Side-chain swaps in a nanobody designed against a DUF7661 protein

The target is a DUF7661 domain-containing protein from Gammaproteobacteria: MTDNTSVRLDVFGRRITVVQGSDRWQAYYTSGDGKRRPVDGLVIPANRSEAEMIRYVADICHEWASPSHSEVVVLSESGPREEH

The starting nanobody, numbered sequentially rather than by an antibody scheme, is: QVQLVESGGGLVQAGGSLRLSCAASGAISSLVFMTWFRQAPGKEREFVAAVALGSGGTTYLPSVKGRFTISRDNAKNTVYLQMSSLKPEDTAVYYCGGVRLSLRISIRNPDYWGQGTQVTVSS

Backbone model:
Amino acid sequence: MTDNTSVRLDVFGRRITVVQGSDRWQAYYTSGDGKRRPVDGLVIPANRSEAEMIRYVADICHEWASPSHSEVVVLSESGPREEH
Amino acid sequence: QVQLVESGGGLVQAGGSLRLSCAASGAISSLVFMTWFRQAPGKEREFVAAVALGSGGTTYLPSVKGRFTISRDNAKNTVYLQMSSLKPEDTAVYYCGGVRLSLRISIRNPDYWGQGTQVTVSS
């Protein structure tokens, strides 16, 4: 019954969902067609905390930034029973 | 608390170069980006450059791209702005900014600011 931590982010204007798996956090583009497309090149070890994952995403995806898309925003999260 | 102290400003002729430094101290592990902004007399403060403290990735104001380089020295907790091919319109007070990890991380709205260092470019 344990849900994995799942975080929805707006990363410099691109919406992604990052889910904590057994060996890594897995990142997917959030699309209107319902398909989950992996974000290539975003490899985050599972032992990173949610905060460390967000820091890593903001850092690595910096090239997505533009004058009109200068932010990384946490939109929502769902996590395991021992979140905190 | 994070403290940011800029240095390296001064008077330089057009076409010249300057290197600004920003030393960070205090709770610096909370920072994700460090930035440079500038404010010319009678104008609003404008973004100049940012560096991601982990990867070293950079973003620049288009009018300075190719002339300015932001970089960092992890061992000294210091960020630099190397300015080349300076023009009179680069005259401004330059401010260092620090951006914290938070629910909204913005390279255009730093959480911490230095006191600024004056750069004056004469023709």

The target site comprises a helical stretch from A51 to E63, a loop carrying A65 to S70, a strand from E71 to V74, and F12 from another loop. The nanobody's CDR1 and CDR2 face the helical stretch, while CDR3 pairs with the strand through backbone hydrogen bonds. All structures and outcomes here reflect how a prediction model sees the interface, and none is a laboratory measurement. Every swap is in the nanobody, and each trial is compared with the parent sequence, the best design up to that point.

Trial 1 is S55G+I105L+R108E. In CDR2, S55 hydrogen-bonds to target D59; in CDR3, I105 pairs with the backbone of target V72 and R108 rests against target S70. Predicted affinity falls sharply, and the model cannot place the nanobody reliably. Losing the serine hydroxyl or adding negative charge near an acidic surface could contribute, but the swaps cannot be separated.

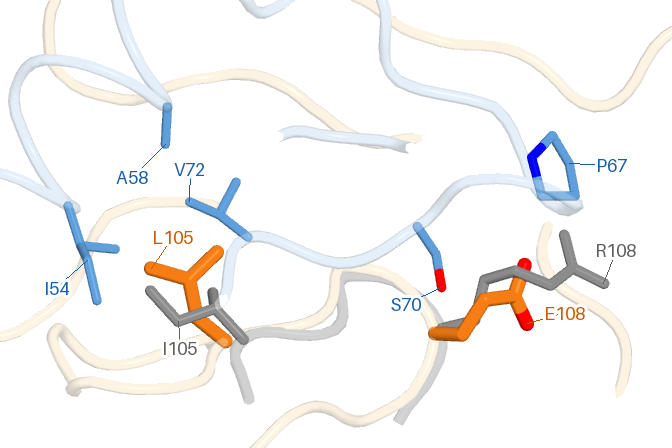
I105L and R108E near target P67, S70 and V72, with old side chains gray, new ones orange and target residues blue. Throughout, dashed lines are the polar contacts of just the one model drawn; the discussion ignores those that don't recur across predictions.

Trial 2, S29H+F33I+G54S, changes CDR1 and CDR2. The backbones of S29 and G54 bond to target R55 and D59, respectively, and F33 lies against target A58 and H62. The variant is a much poorer predicted binder, with no dependable pose. Removing the aromatic ring is one possible cause among the three changes.

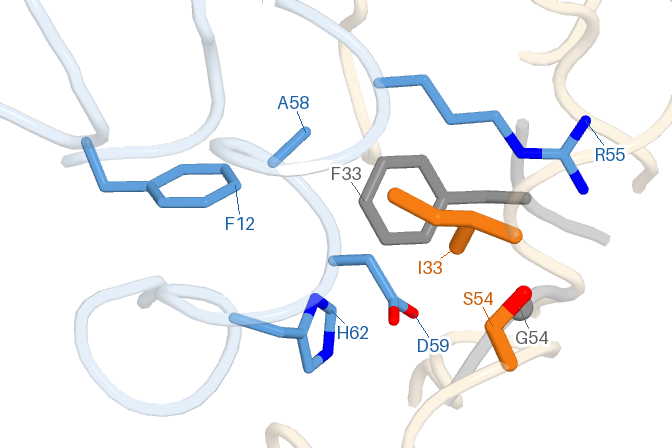
F33I and G54S with target R55, A58, D59 and H62.

Trial 3 tests L31D in CDR1, where the leucine's backbone bonds to target R55. The swap is expected to reduce affinity greatly, and the pose becomes uncertain. A backbone contact does not explain this; the leucine may help shape its own loop.

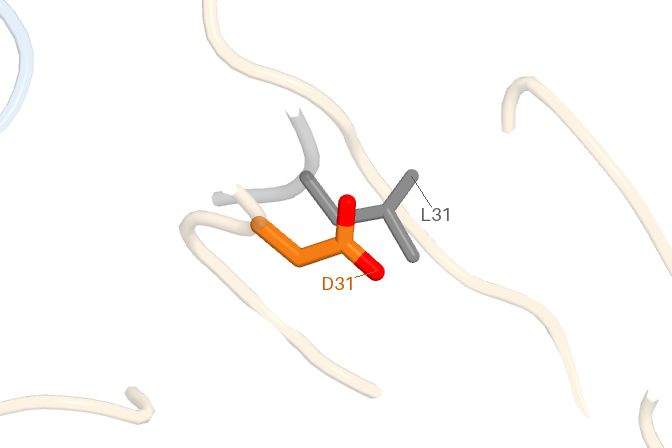
L31D, with no target residue close enough to be drawn.

Trial 4 applies L103F+I105V+S106G to CDR3. L103 and I105 pair with target V74 and V72, L103 also leans on V74, and S106 touches target E71. The combination comes out far behind in the prediction, without a credible pose. Altered packing or added flexibility may disturb the strand pairing.

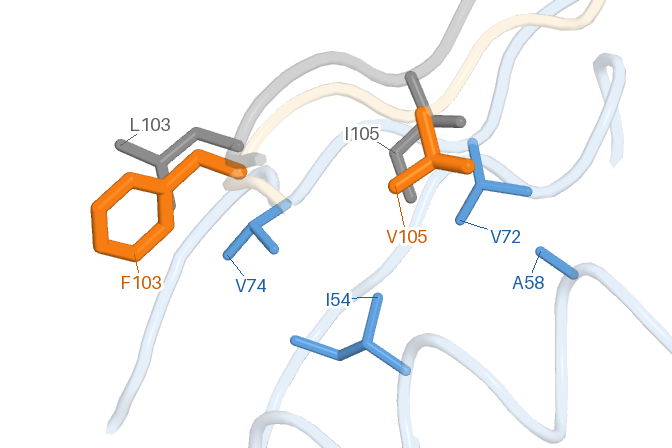
L103F and I105V among target I54, A58, V72 and V74.

Trial 5, A52M, lengthens a CDR2 side chain that sits against target D59. Predicted affinity rises, and the variant becomes the parent sequence. M52 reaches target F12 and H62, and nanobody F47 meets target P67. The added nonpolar contact probably outweighs the loss of F33's contact with H62 and of hydrogen bonds from G54 and S55 to D59.

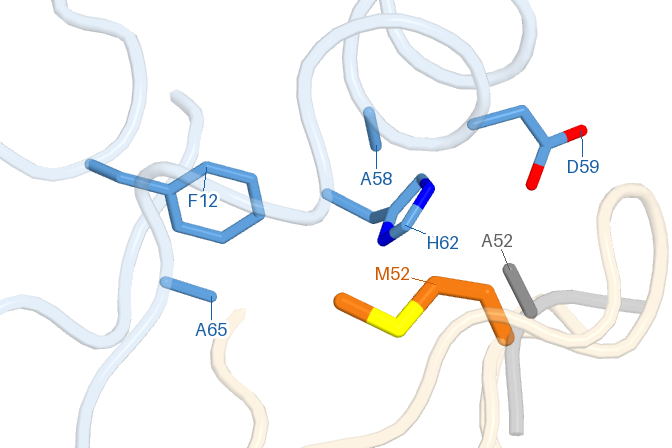
A52M near target F12, D59 and H62.

Trial 6, F33Y, adds a hydroxyl to the CDR1 ring lying against target A58. This is predicted to destabilize the complex severely. Y33 only grazes target F12, M52 leaves target H62 for D59, and S29 and L31 lose their bonds to target R55, although S55 and R108 gain hydrogen bonds. The tyrosine may compete for space with M52.

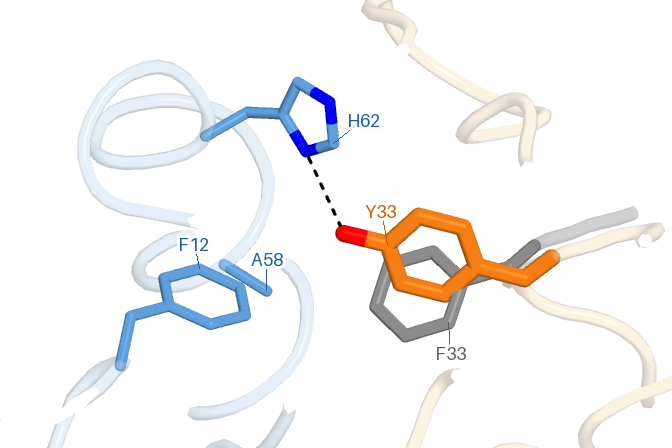
F33Y with target F12, A58 and H62.

Trial 7 is G57R, at a CDR2 glycine that hardly reaches target H62. Predicted affinity drops steeply, and no trustworthy pose emerges. The contacts offer no explanation, though this parent's CDR2 arrangement may leave little room for arginine.

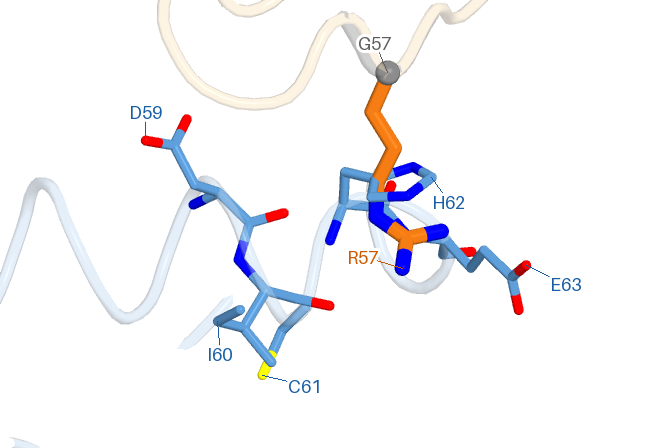
G57R laid onto the parent's pose, beside target I60, H62 and E63.

Trial 8, R104K, replaces a CDR3 arginine that forms a salt bridge with target E71 and touches V73. Predicted affinity is essentially unchanged, so the parent stays. K104 keeps the V73 contact without the salt bridge, suggesting that this ion pair contributes little.

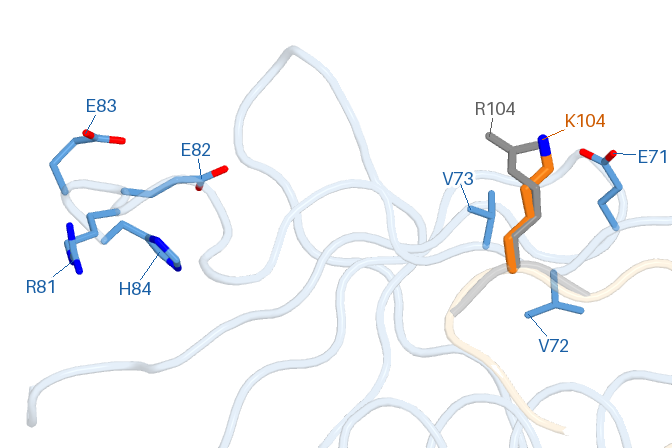
R104K beside target E71, V72 and V73.

Trial 9 makes G54H in CDR2, where the glycine now just brushes target D59. The variant comes out behind in the prediction. H54 does settle against D59, but the loop probably benefits more from the backbone freedom of glycine.

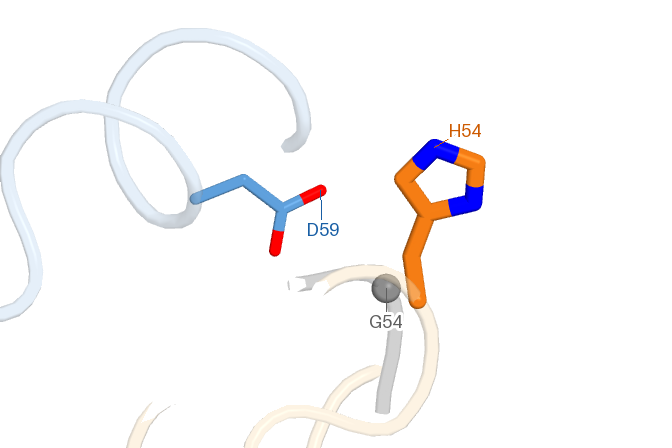
G54H next to target D59.

Trial 10, M52T, shortens the side chain that reaches target F12 and H62. It gives a poorer predicted binder. T52 hydrogen-bonds to target D59 and still touches H62, while F33 takes over the F12 contact and L103 loses target A51. The polar, branched threonine seems an inadequate substitute for methionine's nonpolar reach.

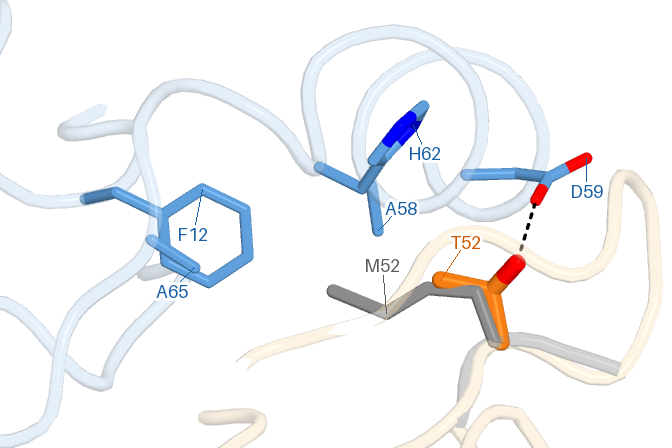
M52T near target F12, D59 and H62.

Trial 11 is L101W+L103Y+I105L in CDR3. L101 touches target A51 and R55, L103 touches E50, A51, I54 and V74, and I105 touches I54 and V72. The set is expected to reduce affinity drastically, and the model finds no convincing placement. Two large rings may overfill the space between helix and strand, though no swap is isolated.

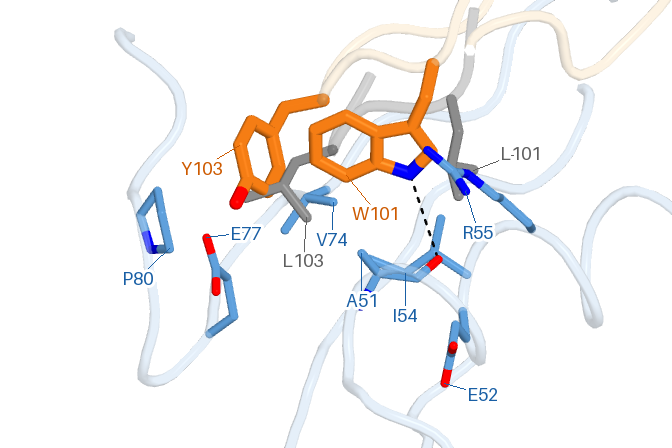
L101W and L103Y among target A51, I54, R55 and V74.

Trial 12 tests L103I alone, at the leucine that spans target E50, A51, I54 and V74. Predicted affinity falls. I103 keeps its backbone pairing and side-chain contact with V74 but loses the other three. Branching closer to the backbone probably limits its reach toward the helix.

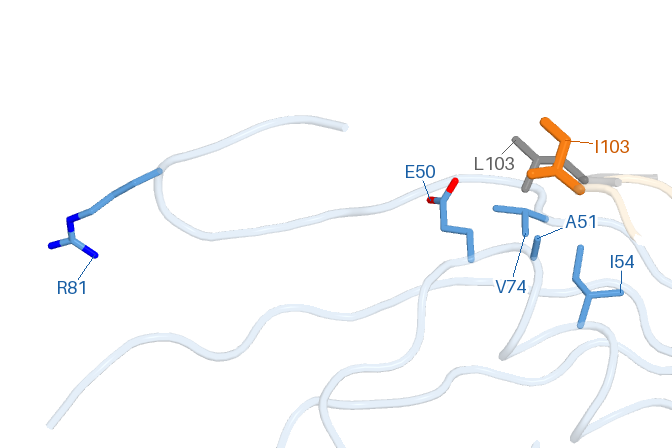
L103I with target E50, A51, I54 and V74.

Trial 13 combines S55N+T59M+S102F. In CDR2, S55 hydrogen-bonds to target D59 and T59 touches target S66; in CDR3, S102 skims target I54. The variant finishes far behind in the prediction, and its pose is unresolved. All three replacements are larger, so crowding is plausible.

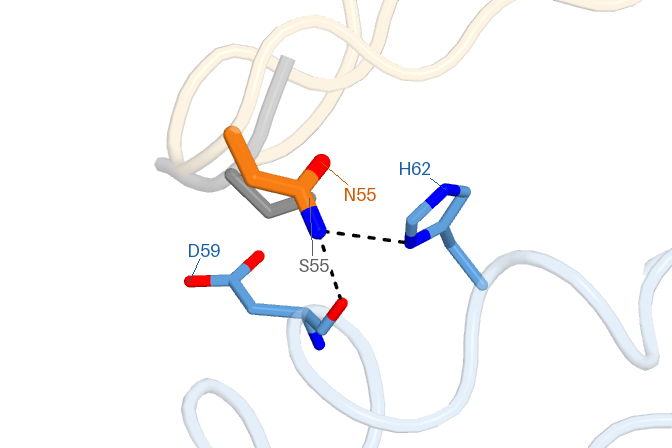
S55N beside target D59 and H62.

Trial 14 is F33Y+M52A+G57R. F33 rests on target A58, M52 reaches F12 and H62, and G57 lies at the edge of H62. Together the swaps are predicted to stabilize the complex, and this becomes the parent sequence. The pose shifts: Y33 bonds to the backbone of target A58 and meets H62, and A52 touches D59 and H62. R57 lies along target I60 and E63, bonding through its side chain to the I60 backbone and through its own backbone to H62. Nanobody G54 and S55 regain bonds to target D59, and T59 to H62, while F47 leaves target P67.

F33Y and G57R each fare very badly alongside M52, so restoring alanine may provide the room they need. Their individual contributions remain unknown.

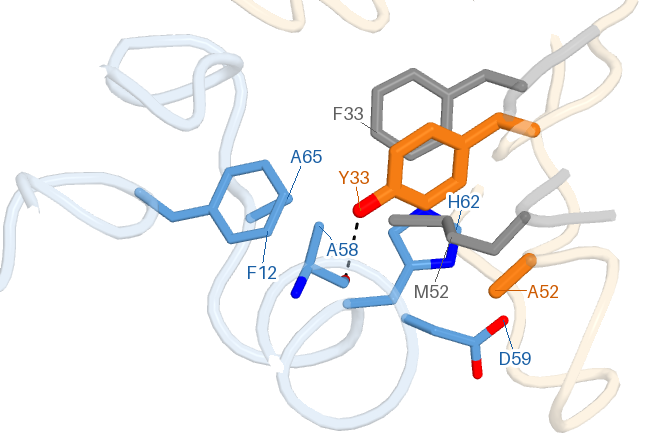
M52A and F33Y with target F12, A58, D59 and H62.

Trial 15, S106P, replaces a CDR3 serine that now hydrogen-bonds to target E71. Predicted affinity plummets, leaving no reliable pose. Proline removes the hydroxyl and constrains the backbone, probably disrupting the pairing of neighboring I105 and I107 with the target.

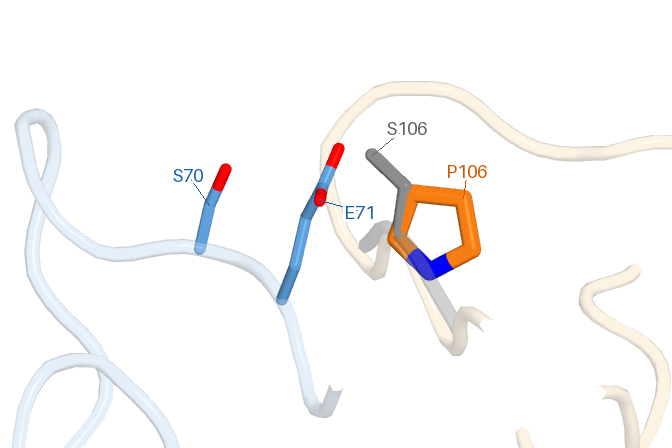
S106P next to target S70 and E71.

Trial 16 is Y33L+A50Y+I107L. Y33 engages target A58 and H62, A50 in CDR2 is marginally in contact with H62, and I107 in CDR3 touches target F12 and pairs with S70. The result is a far poorer predicted binder that the model cannot position with confidence. Losing the Y33 hydrogen bond or crowding H62 could each contribute.

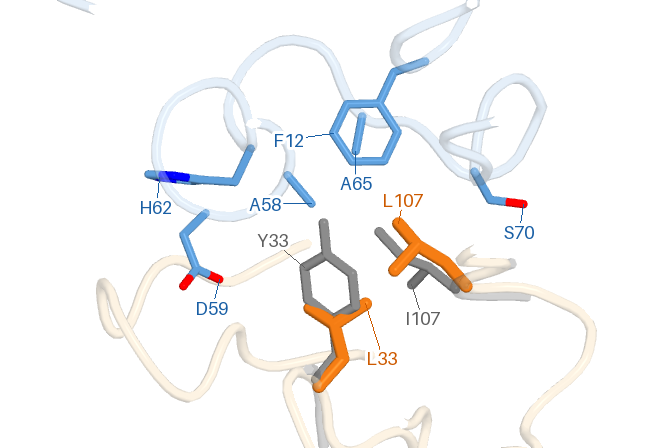
Y33L and I107L among target F12, A58, H62 and S70.

Trial 17 applies L103R+R104K+R108D to CDR3. L103 pairs with and touches target V74, R104 contacts V73 and forms a salt bridge with E71, and R108 rests against P67 and S70. The variant is about level in the prediction, and the parent is retained. R103 preserves the V74 contacts and adds salt bridges to target E50 and E77, K104 bridges to E71 but leaves V73, and D108 hydrogen-bonds to S70 but leaves P67. Gains and losses may cancel, with the backbone pairing at V74 intact.

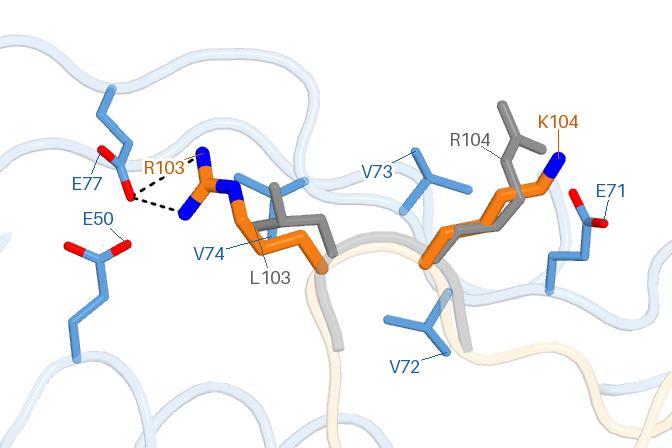
L103R and R104K with target E50, E71, V74 and E77.

The best design, from trial 14, differs from the start by F33Y+G57R. It is a far better predicted binder than the start and has a confidently modelled interface: QVQLVESGGGLVQAGGSLRLSCAASGAISSLVYMTWFRQAPGKEREFVAAVALGSGRTTYLPSVKGRFTISRDNAKNTVYLQMSSLKPEDTAVYYCGGVRLSLRISIRNPDYWGQGTQVTVSS

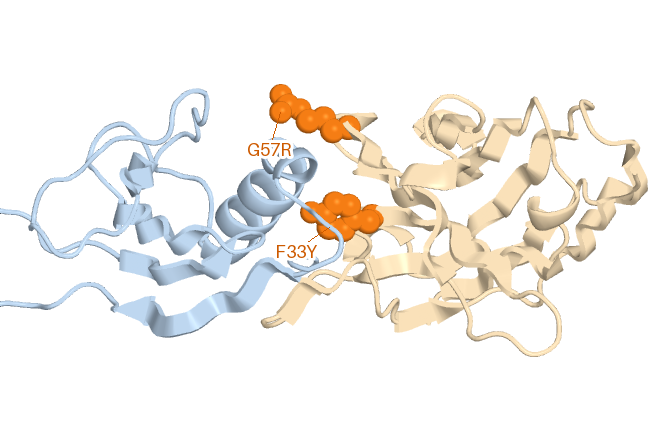
The final complex, with the target pale blue, the nanobody pale orange and the side chains that differ from the start as orange spheres.

The predictions favor a binder that pairs with the target's strand while enclosing H62. In CDR3, positions 103, 105 and 107 supply backbone bonds to target V74, V72 and S70, with serine at 106 bonding to E71 and leucine at 101 covering A51, I54 and R55. Position 103 favors a side chain with reach: leucine beats isoleucine, and arginine is tolerated in one combination. Position 104 accepts arginine or lysine. Around the target's helical stretch, the preferred set is tyrosine at 33, a small alanine at 52 and arginine at 57, supported by G54 and S55 bonding to target D59, T59 to H62, and the backbones of S29 and L31 to R55.

The predictions disfavor aspartate at 31, histidine at 54, proline at 106, threonine in place of methionine at 52, and either Y33 or R57 added singly alongside M52. Aromatic residues at 101 to 103 also fare badly, although they are tested only together with other swaps.